Substitutions in a nanobody designed against a DUF433 domain-containing protein

The target is a DUF433 domain-containing protein from the Terrabacteria group.

Target sequence: MPLPWIEKSQPEWNFLVSRPHKWRKQLYIKGTKIPASTVWSGTRTNKLTPEEAAENWDIPLKAVLEAIKYCEQNRDLLKMEALEERHLLEAAGIICEPEDSH

Starting nanobody, numbered sequentially along the chain: EVQLVESGGGLVQAGGFLRLSCELRGSTRIFKYMAWFRQAPGKEREFVAGMNSGGTTYEFVKGRFTISRDNAKSTVYLQMSSLKPEDTAIYFCARKDYDYSLLDADDYDYWGRGTQVTVSS

Backbone model:
Amino acid sequence: MPLPWIEKSQPEWNFLVSRPHKWRKQLYIKGTKIPASTVWSGTRTNKLTPEEAAENWDIPLKAVLEAIKYCEQNRDLLKMEALEERHLLEAAGIICEPEDSH
Amino acid sequence: EVQLVESGGGLVQAGGFLRLSCELRGSTRIFKYMAWFRQAPGKEREFVAGMNSGGTTYEFVKGRFTISRDNAKSTVYLQMSSLKPEDTAIYFCARKDYDYSLLDADDYDYWGRGTQVTVSS
């Protein structure tokens, strides 16, 4: 059963929204549970064009472009959130080996 | 249509090694969250190792298993070492499309049929 998602529009973003989360504050792709950083990091690491990324995540090309722009503008937030995820996983006995953190 | 096909399971003696493969078939790229789970008789499926779309691996610190991928072959691997009888289980490859908890089997949308690993003493 799908759960309803509470999305809050952002005036400056057509395809990015905020969603309630315990610790993640970054924006998400509108209509999905995909954080903007997933698209940004996955696109960079796998050397995808924006068009290939749009196909990969089944999202509009403009959403990919917004995710990239947003993530470049918010690198400090994304670094903090990656560290928080790492701390939670390490508490569960799991080590993360990131390939690209730029 | 997404299909996950595991292979590489079998009977092995304690202390041995196996490499499991999970091939993604169809028009789907491998650039999503991938994980290996296992299920022993009478137990629930449990997380073994994972890899996100960016290639970050999630492996237990004291574990004996590592995950890797070969994007050209659309294949994810589980390298198993120092196998013990308690590792006997069906091993499943799984994929999720969205940001959910990594460890919860209920968050994965696509599953392979599994490959049996049996470790004899």
């Amino acid at each position: 059963m799908p759960l309803p998602w509470i999305e809050k529009s952002q005036p400056e973003w057509n395809f990015l929204v905020s969603r309630p989360h315990k610790w993640r504050k970054q924006l998400y792709i509108k209509g999905t549970k995909i954080p903007a950083s997933t698209v940004w990091s996955g696109t960079r690491t796998n050397k995808l064009t924006p068009e290939e990324a749009a196909e990969n995540w089944d999202i509009p090309l403009k959403a990919v472009l917004e995710a990239i722009k947003y993530c470049e503008q918010n690198r400090d937030l994304l670094k903090m959130e990656a560290l928080e995820e790492r701390h939670l996983l390490e508490a569960a006995g799991i080590i993360c080996e990131p390939e690209d953190s730029h | 249509e997404v299909q996950l096909v595991e292979s590489g399971g079998g009977l092995v003696q304690a202390g041995g090694f196996l490499r499991l493969s999970c091939e993604l078939r169809g028009s789907t790229r491998i650039f999503k969250y991938m994980a290996w789970f296992r299920q022993a008789p009478g137990k629930e499926r449990e997380f073994v190792a994972g890899m996100n779309s960016g290639g970050t691996t999630y492996e237990f610190v004291k574990g004996r298993f590592t995950i890797s991928r070969d994007n050209a072959k659309s294949t994810v691997y589980l390298q198993m070492s120092s196998l013990k009888p308690e590792d006997t289980a069906i091993y499943f490859c799984a994929r999720k499309d969205y940001d959910y908890s990594l460890l919860d089997a209920d968050d994965y949308d696509y599953w392979g049929r599994g490959t049996q690993v049996t470790v004899s003493s």

All structures and outcomes described here are computed predictions, not experimental measurements.

Trial 1 combines p.Phe31Met in the nanobody's CDR1 with p.Asp97Asn and p.Leu103Ile in CDR3, and scores below the starting design. Originally, Phe31 lies against target Asn46, Leu48 and Asn56, Asp97 grazes target Ile34, and Leu103 rests on target Ile94. The variant cannot be placed reliably on the target. Losing the aromatic ring may matter, but the three effects cannot be separated.

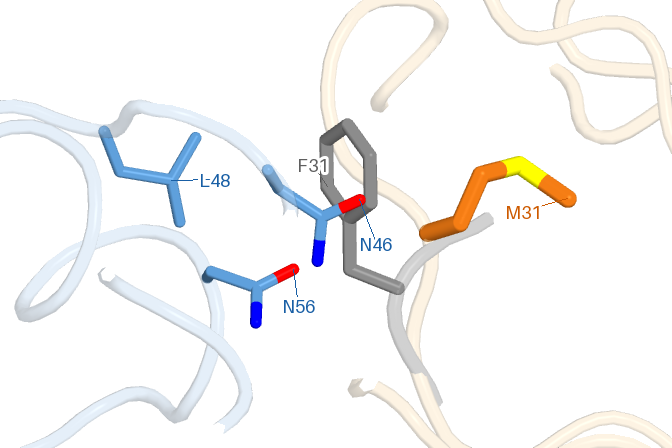
The p.Phe31Met substitution beside target Asn46, Leu48 and Asn56, with the old side chain gray, the new one orange and target residues blue. Here and below, any dashes link polar atoms that lie close in one sampled model; a bond that most other predictions lack is treated as absent in the text.

Trial 2 pairs p.Gly54Ala and p.Glu59Met in CDR2, and also scores below the starting design. Gly54 sits at the edge of contact with target Thr45, Asn46 and Glu99, while Glu59 shares a backbone hydrogen bond with Ile95 in a target strand. No dependable binding mode emerges to show what becomes of either.

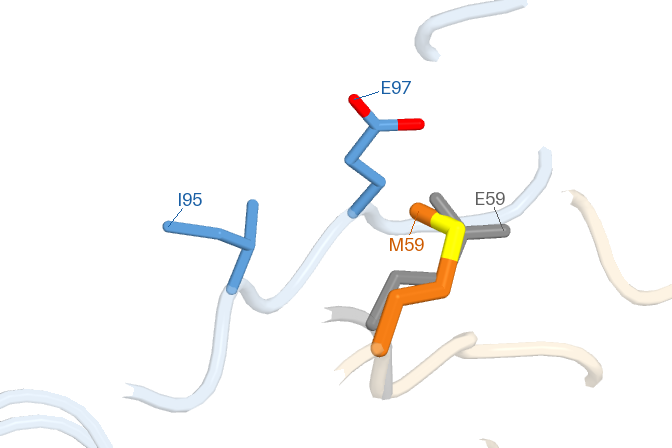
The p.Glu59Met substitution with target Ile95 and Glu97.

Trial 3 makes p.Glu59Met alone and scores below the starting design, again with uncertain placement. Methionine should be able to make the same backbone bond to target Ile95, so the contacts offer no explanation.

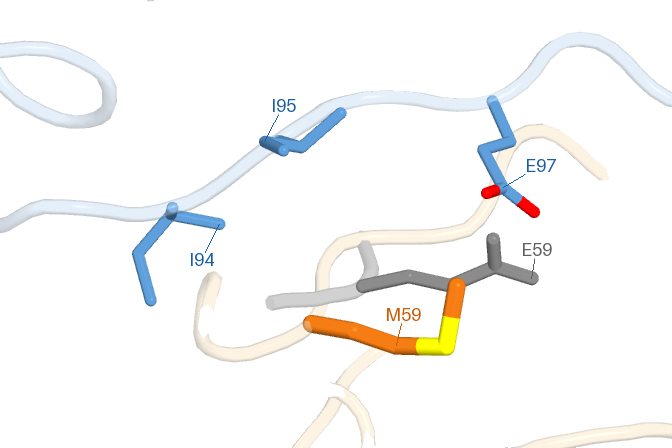
The p.Glu59Met substitution with target Ile94, Ile95 and Glu97.

In trial 4, p.Phe31Tyr with p.Tyr98His scores above the starting design. Tyr31 preserves the ring's packing against target Asn46, Leu48 and Asn56, and the backbone hydrogen bond to Asn56. In CDR3, the smaller His98 keeps target Lys33 but gives up Ile34, while neighboring Asp99 gains a hydrogen bond to target Thr38. A hydroxylated ring plausibly suits the partly polar patch around position 31, although neither substitution is isolated. Both are carried forward in the best design so far.

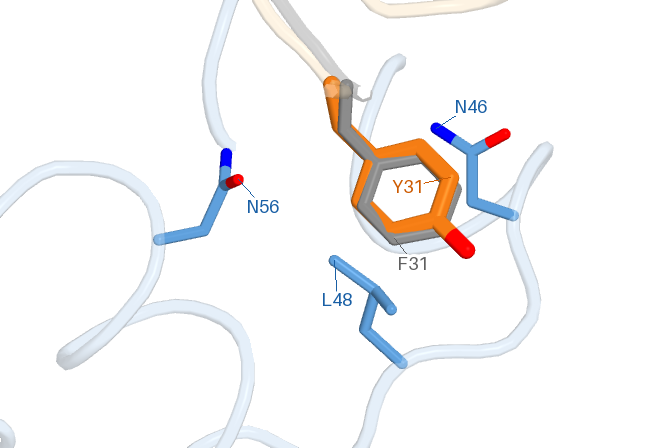
The p.Phe31Tyr substitution with target Asn46, Leu48 and Asn56.

Trial 5 introduces p.Ser53Tyr, p.Thr56Val and p.Glu59Pro in CDR2, and scores far below the best design so far. Beforehand, the Ser53 backbone bonds to target Asn46, Thr56 contacts target Cys96 and Glu97, and the Glu59 backbone pairs with target Ile95. The variant has no well-defined position. Proline lacks an amide hydrogen and could disrupt strand pairing, though the bulk of Tyr53 or the loss of the Thr56 hydroxyl may also contribute.

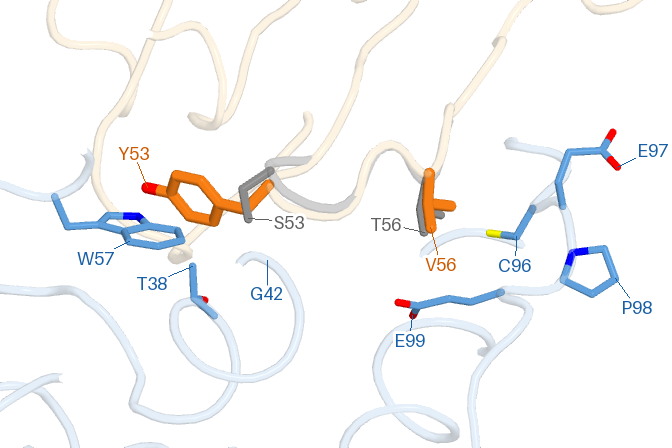
The p.Ser53Tyr and p.Thr56Val substitutions with target Thr38, Gly42, Trp57 and Cys96 through Glu99.

Trial 6 applies p.Glu59Met to the design carrying Tyr31 and His98, and scores below it. Met59 retains the backbone bond to target Ile95 and adds packing on target Glu97, while nanobody Lys62 reaches Ile95. However, nanobody Thr56 leaves target Cys96, and framework Val61 loses both its backbone bond to target Gly93 and its contact with Ile95. The pairing along the strand may have loosened.

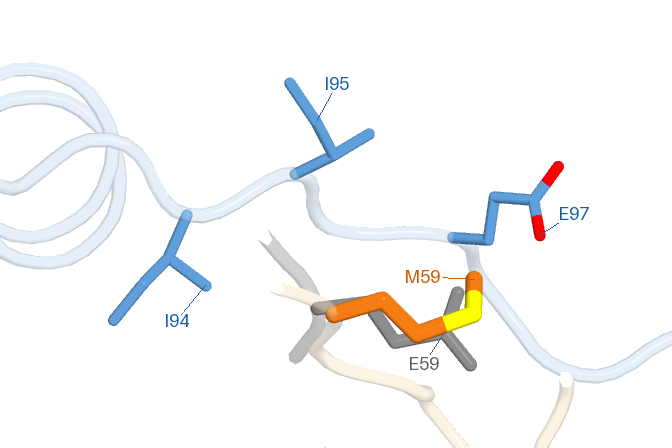
The p.Glu59Met substitution beside target Ile94, Ile95 and Glu97.

Trial 7, p.Gly55His in CDR2, scores above the best design so far. Where glycine only skims target Glu97 and Glu99, histidine lies against target Thr45 and Glu99 and hydrogen-bonds to target Asn46. Its compact, polar ring appears to fill unused space between the target's helix and C-terminal tail. Framework Phe60 also gains contact with target Gly93. The Thr56 and Val61 contacts lost in trial 6 disappear here too, so their loss need not be decisive. His55 is kept.

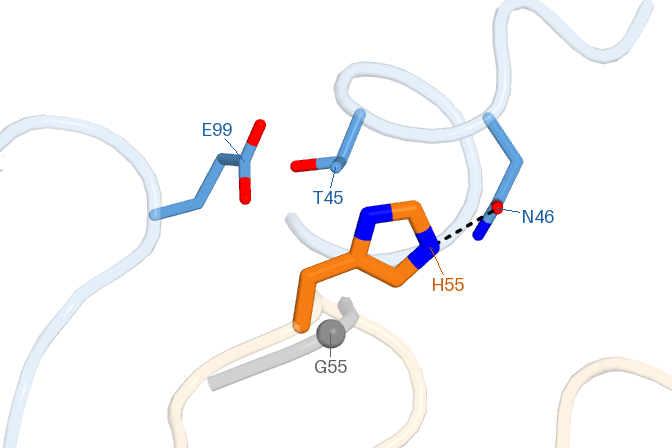
The p.Gly55His substitution with target Thr45, Asn46 and Glu99.

With p.Tyr31Leu, trial 8 scores far below the best design so far. Tyr31 spans target Asn46, Leu48 and Asn56, whereas the leucine variant finds no convincing arrangement. A shorter, branched side chain probably cannot replace the flat face that either phenylalanine or tyrosine offers this patch.

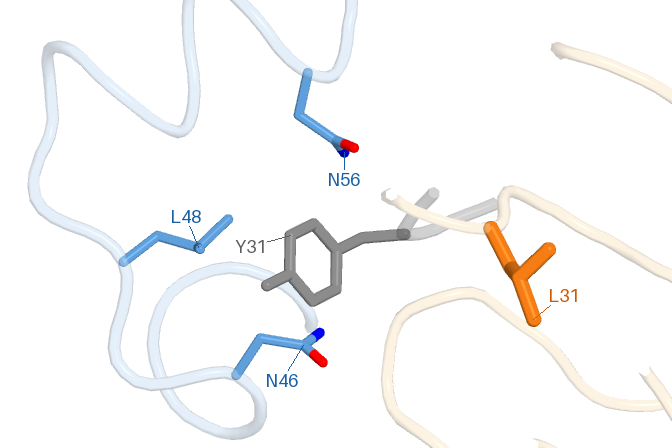
The p.Tyr31Leu substitution with target Asn46, Leu48 and Asn56.

Trial 9 makes p.His55Tyr and scores far below the best design so far. The histidine contacts with target Thr45, Asn46 and Glu99 give way to an unresolved binding mode. Since glycine is tolerated here, the likely problem is excess size, perhaps compounded by the loss of ring nitrogens that can bond to Asn46.

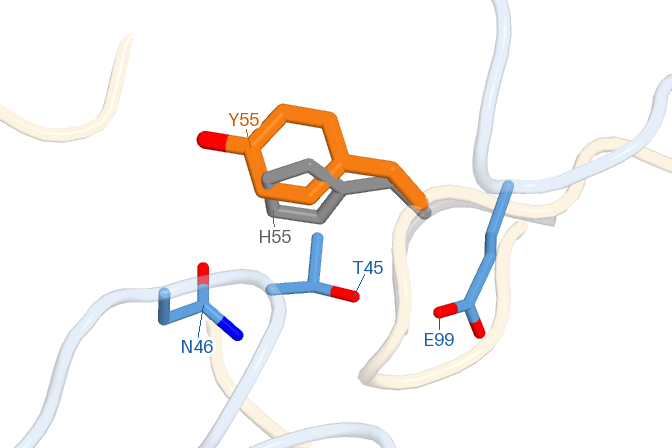
The p.His55Tyr substitution with target Thr45, Asn46 and Glu99.

Trial 10 combines p.Gly54Ser, p.Tyr58Ala and p.His98Thr, and scores far below the best design so far. Before the change, Gly54 lies just off target Ser41, Gly42, Thr45 and Glu99, Tyr58 in CDR2 covers target Leu89 and Cys96, and His98 touches target Lys33. The variant's placement is unreliable. Stripping the ring from a hydrophobic patch is a plausible cause, but p.Tyr58Ala is not tested alone.

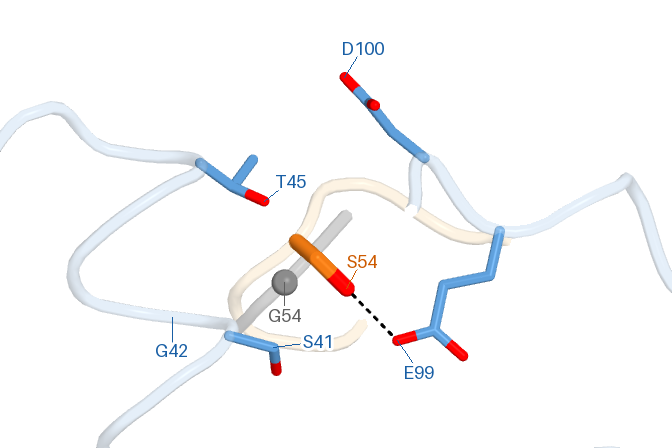
The p.Gly54Ser substitution with target Ser41, Gly42, Thr45, Glu99 and Asp100.

In trial 11, p.Gly54Asn scores below the best design so far. Asparagine turns glycine's marginal contacts into hydrogen bonds with target Ser41 and Thr45, and packs against Thr45. Meanwhile, in CDR1, Ile30 settles against target Asn46, Leu48 and Asn56, but Arg29 loses its salt bridge and hydrogen bond to target Glu55 and its contact with Asn56. The local gain may be outweighed by this rearrangement.

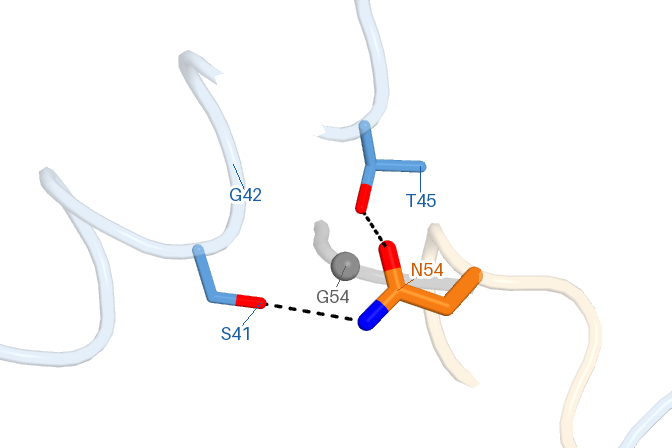
The p.Gly54Asn substitution with target Ser41, Gly42 and Thr45.

Trial 12 brings together p.Thr56Asn, p.Tyr58Lys and p.Asp99Glu, and scores far below the best design so far. Thr56 originally touches target Pro98, Tyr58 covers target Leu89 and Cys96, and Asp99 forms a salt bridge with target Arg24 while resting on Pro35. No trustworthy complex results. Lysine could place a charge on a hydrophobic surface, and the longer glutamate could misalign the salt bridge, but their contributions are unknown.

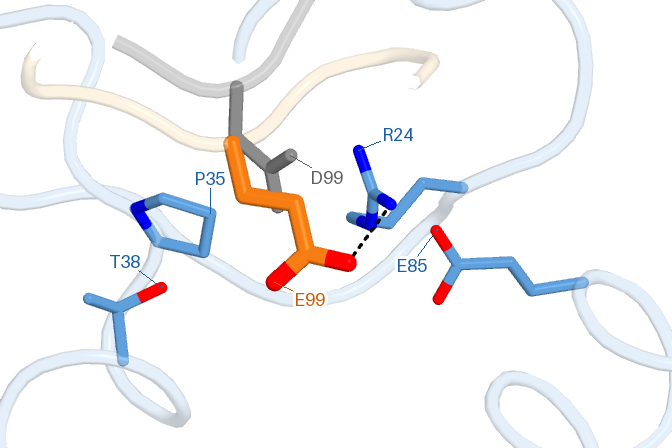
The p.Asp99Glu substitution with target Arg24, Pro35, Thr38 and Glu85.

Trial 13 makes p.Gly54Ala alone and scores above the best design so far. The added methyl group rests against target Ser41, which glycine hardly reaches. Nanobody Asp99 gains packing on target Thr38, while nanobody Lys32 and Phe60 lose contact with target Trp57 and Gly93, respectively. The gap beside the helix seems to suit a methyl group better than an asparagine side chain. Ala54 is retained; in trial 2 it came with p.Glu59Met and in a different background.

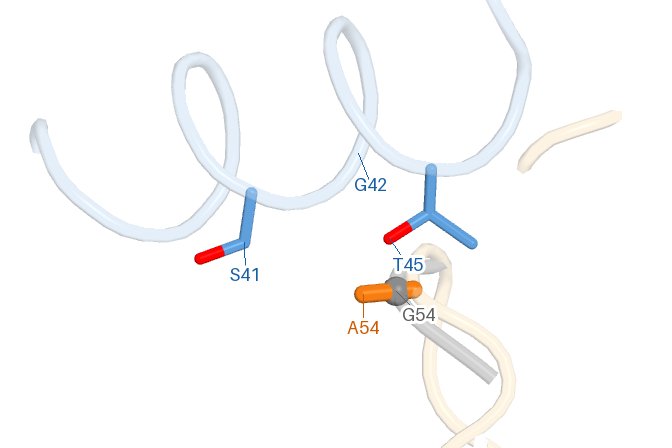
The p.Gly54Ala substitution with target Ser41, Gly42 and Thr45.

Trial 14, comprising p.Tyr31Arg, p.Tyr58Phe and p.His98Asn, scores far below the best design so far. Phe58 still covers target Leu89 and Cys96, and Asn98 keeps target Lys33 while adding Ile34. Arg31 touches the same residues as tyrosine but loses the backbone bond to target Asn56, and nanobody Arg29 loses its hydrogen bond to target Glu55 and its packing on Asn56 and Asp58. These losses suggest a disturbed CDR1, without isolating any substitution.

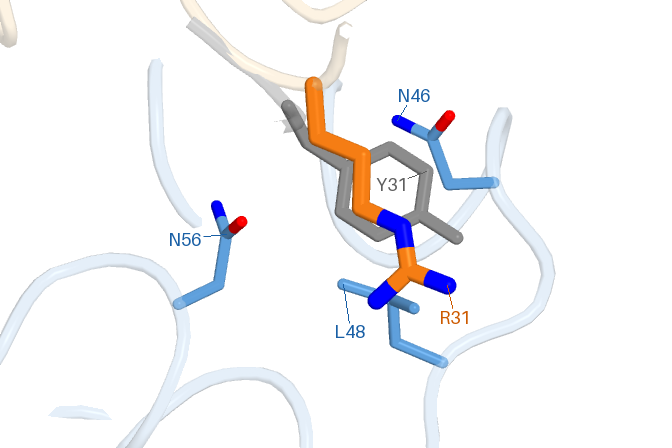
The p.Tyr31Arg substitution with target Asn46, Leu48 and Asn56.

Trial 15 pairs p.Thr57Phe with p.Tyr58Lys and scores far below the best design so far. Thr57 bonds to the backbone of target Glu97 through both its own backbone and its hydroxyl, and Tyr58 lies on target Leu89 and Cys96. The variant cannot be positioned with confidence. Removing that hydroxyl and replacing the adjacent ring with a charged chain could each undermine the strand pairing.

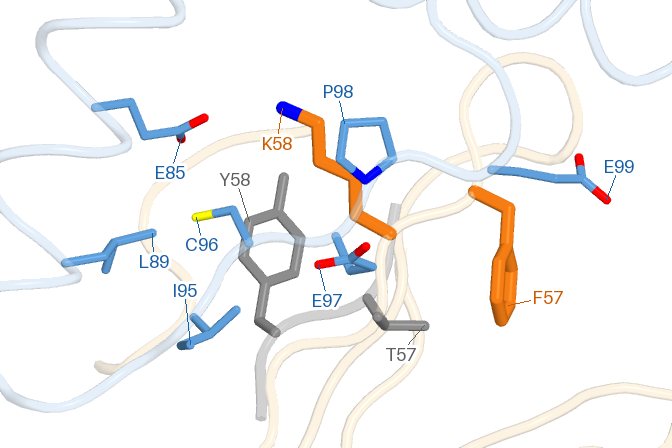
The p.Tyr58Lys and p.Thr57Phe substitutions, overlaid on the earlier design's pose, with target Glu85, Leu89 and Ile95 through Glu99.

Trial 16 combines p.Tyr33Phe in CDR1, p.Glu59Met in CDR2 and p.Tyr100Gly in CDR3, and scores above the best design so far. Nanobody position 33 has no persistent target contact before or after, and Met59 keeps the backbone bond to target Ile95. Gly100 gives up tyrosine's hydrogen bond to target Pro20 and its packing on His21, Tyr28 and Lys33. Neighboring Asp99 leaves target Thr38, gaining a salt bridge with Arg24 and a hydrogen bond to Tyr28, while framework Asn71 bonds to target Asn46. Glycine may let CDR3 settle differently, but no substitution can be credited individually, and p.Glu59Met alone lowered the outcome in earlier backgrounds. All three are kept.

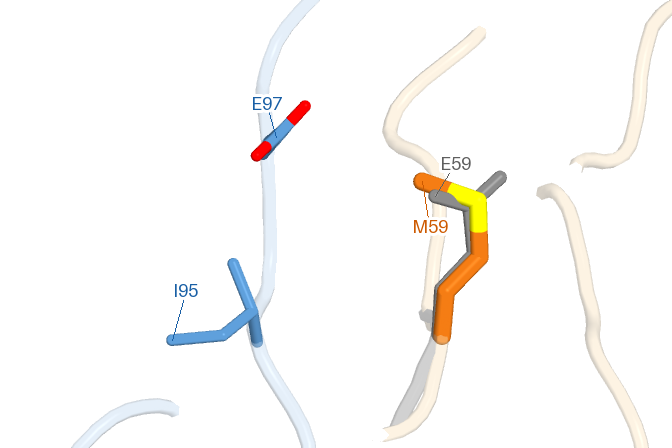
The p.Glu59Met substitution beside target Ile95 and Glu97.

This variant is the best overall and scores far above the starting design, with a confidently predicted interface. It carries p.Phe31Tyr, p.Tyr33Phe, p.Gly54Ala, p.Gly55His, p.Glu59Met, p.Tyr98His and p.Tyr100Gly.

Final nanobody sequence: EVQLVESGGGLVQAGGFLRLSCELRGSTRIYKFMAWFRQAPGKEREFVAGMNSAHTTYMFVKGRFTISRDNAKSTVYLQMSSLKPEDTAIYFCARKDHDGSLLDADDYDYWGRGTQVTVSS

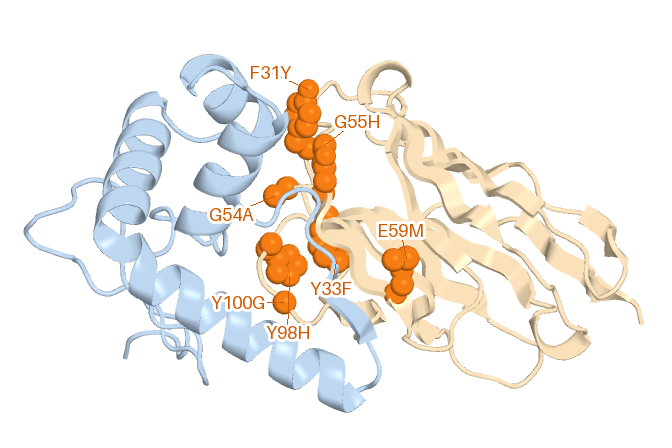
The whole final complex, with the target pale blue, the nanobody pale orange and side chains that differ from the start as orange spheres.

The predictions favor a nanobody whose backbone at positions 57, 59 and 61 pairs with target Glu97, Ile95 and Gly93. Alongside it, threonine at 57 supplies a hydroxyl, tyrosine at 58 covers target Leu89 and Cys96, and Phe47, Phe60 and Leu103 provide hydrophobic packing on target Ile94. Against the target helix bearing Ser41, Thr45 and Asn46, they favor a small alanine at 54 and a compact, hydrogen-bonding histidine at 55. CDR1 is best served by an aromatic ring at 31 over target Asn46, Leu48 and Asn56, with Arg29 meeting the acidic target Glu55 and Asp58. In CDR3, the favored design places Asp99 against target Arg24 and Tyr28.

The predictions disfavor leucine at 31, asparagine at 54 and tyrosine at 55, and methionine at 59 has no demonstrated benefit of its own. On weaker evidence from combined substitutions, they also argue against methionine or arginine at 31, phenylalanine at 57, alanine or lysine at 58, and proline at 59.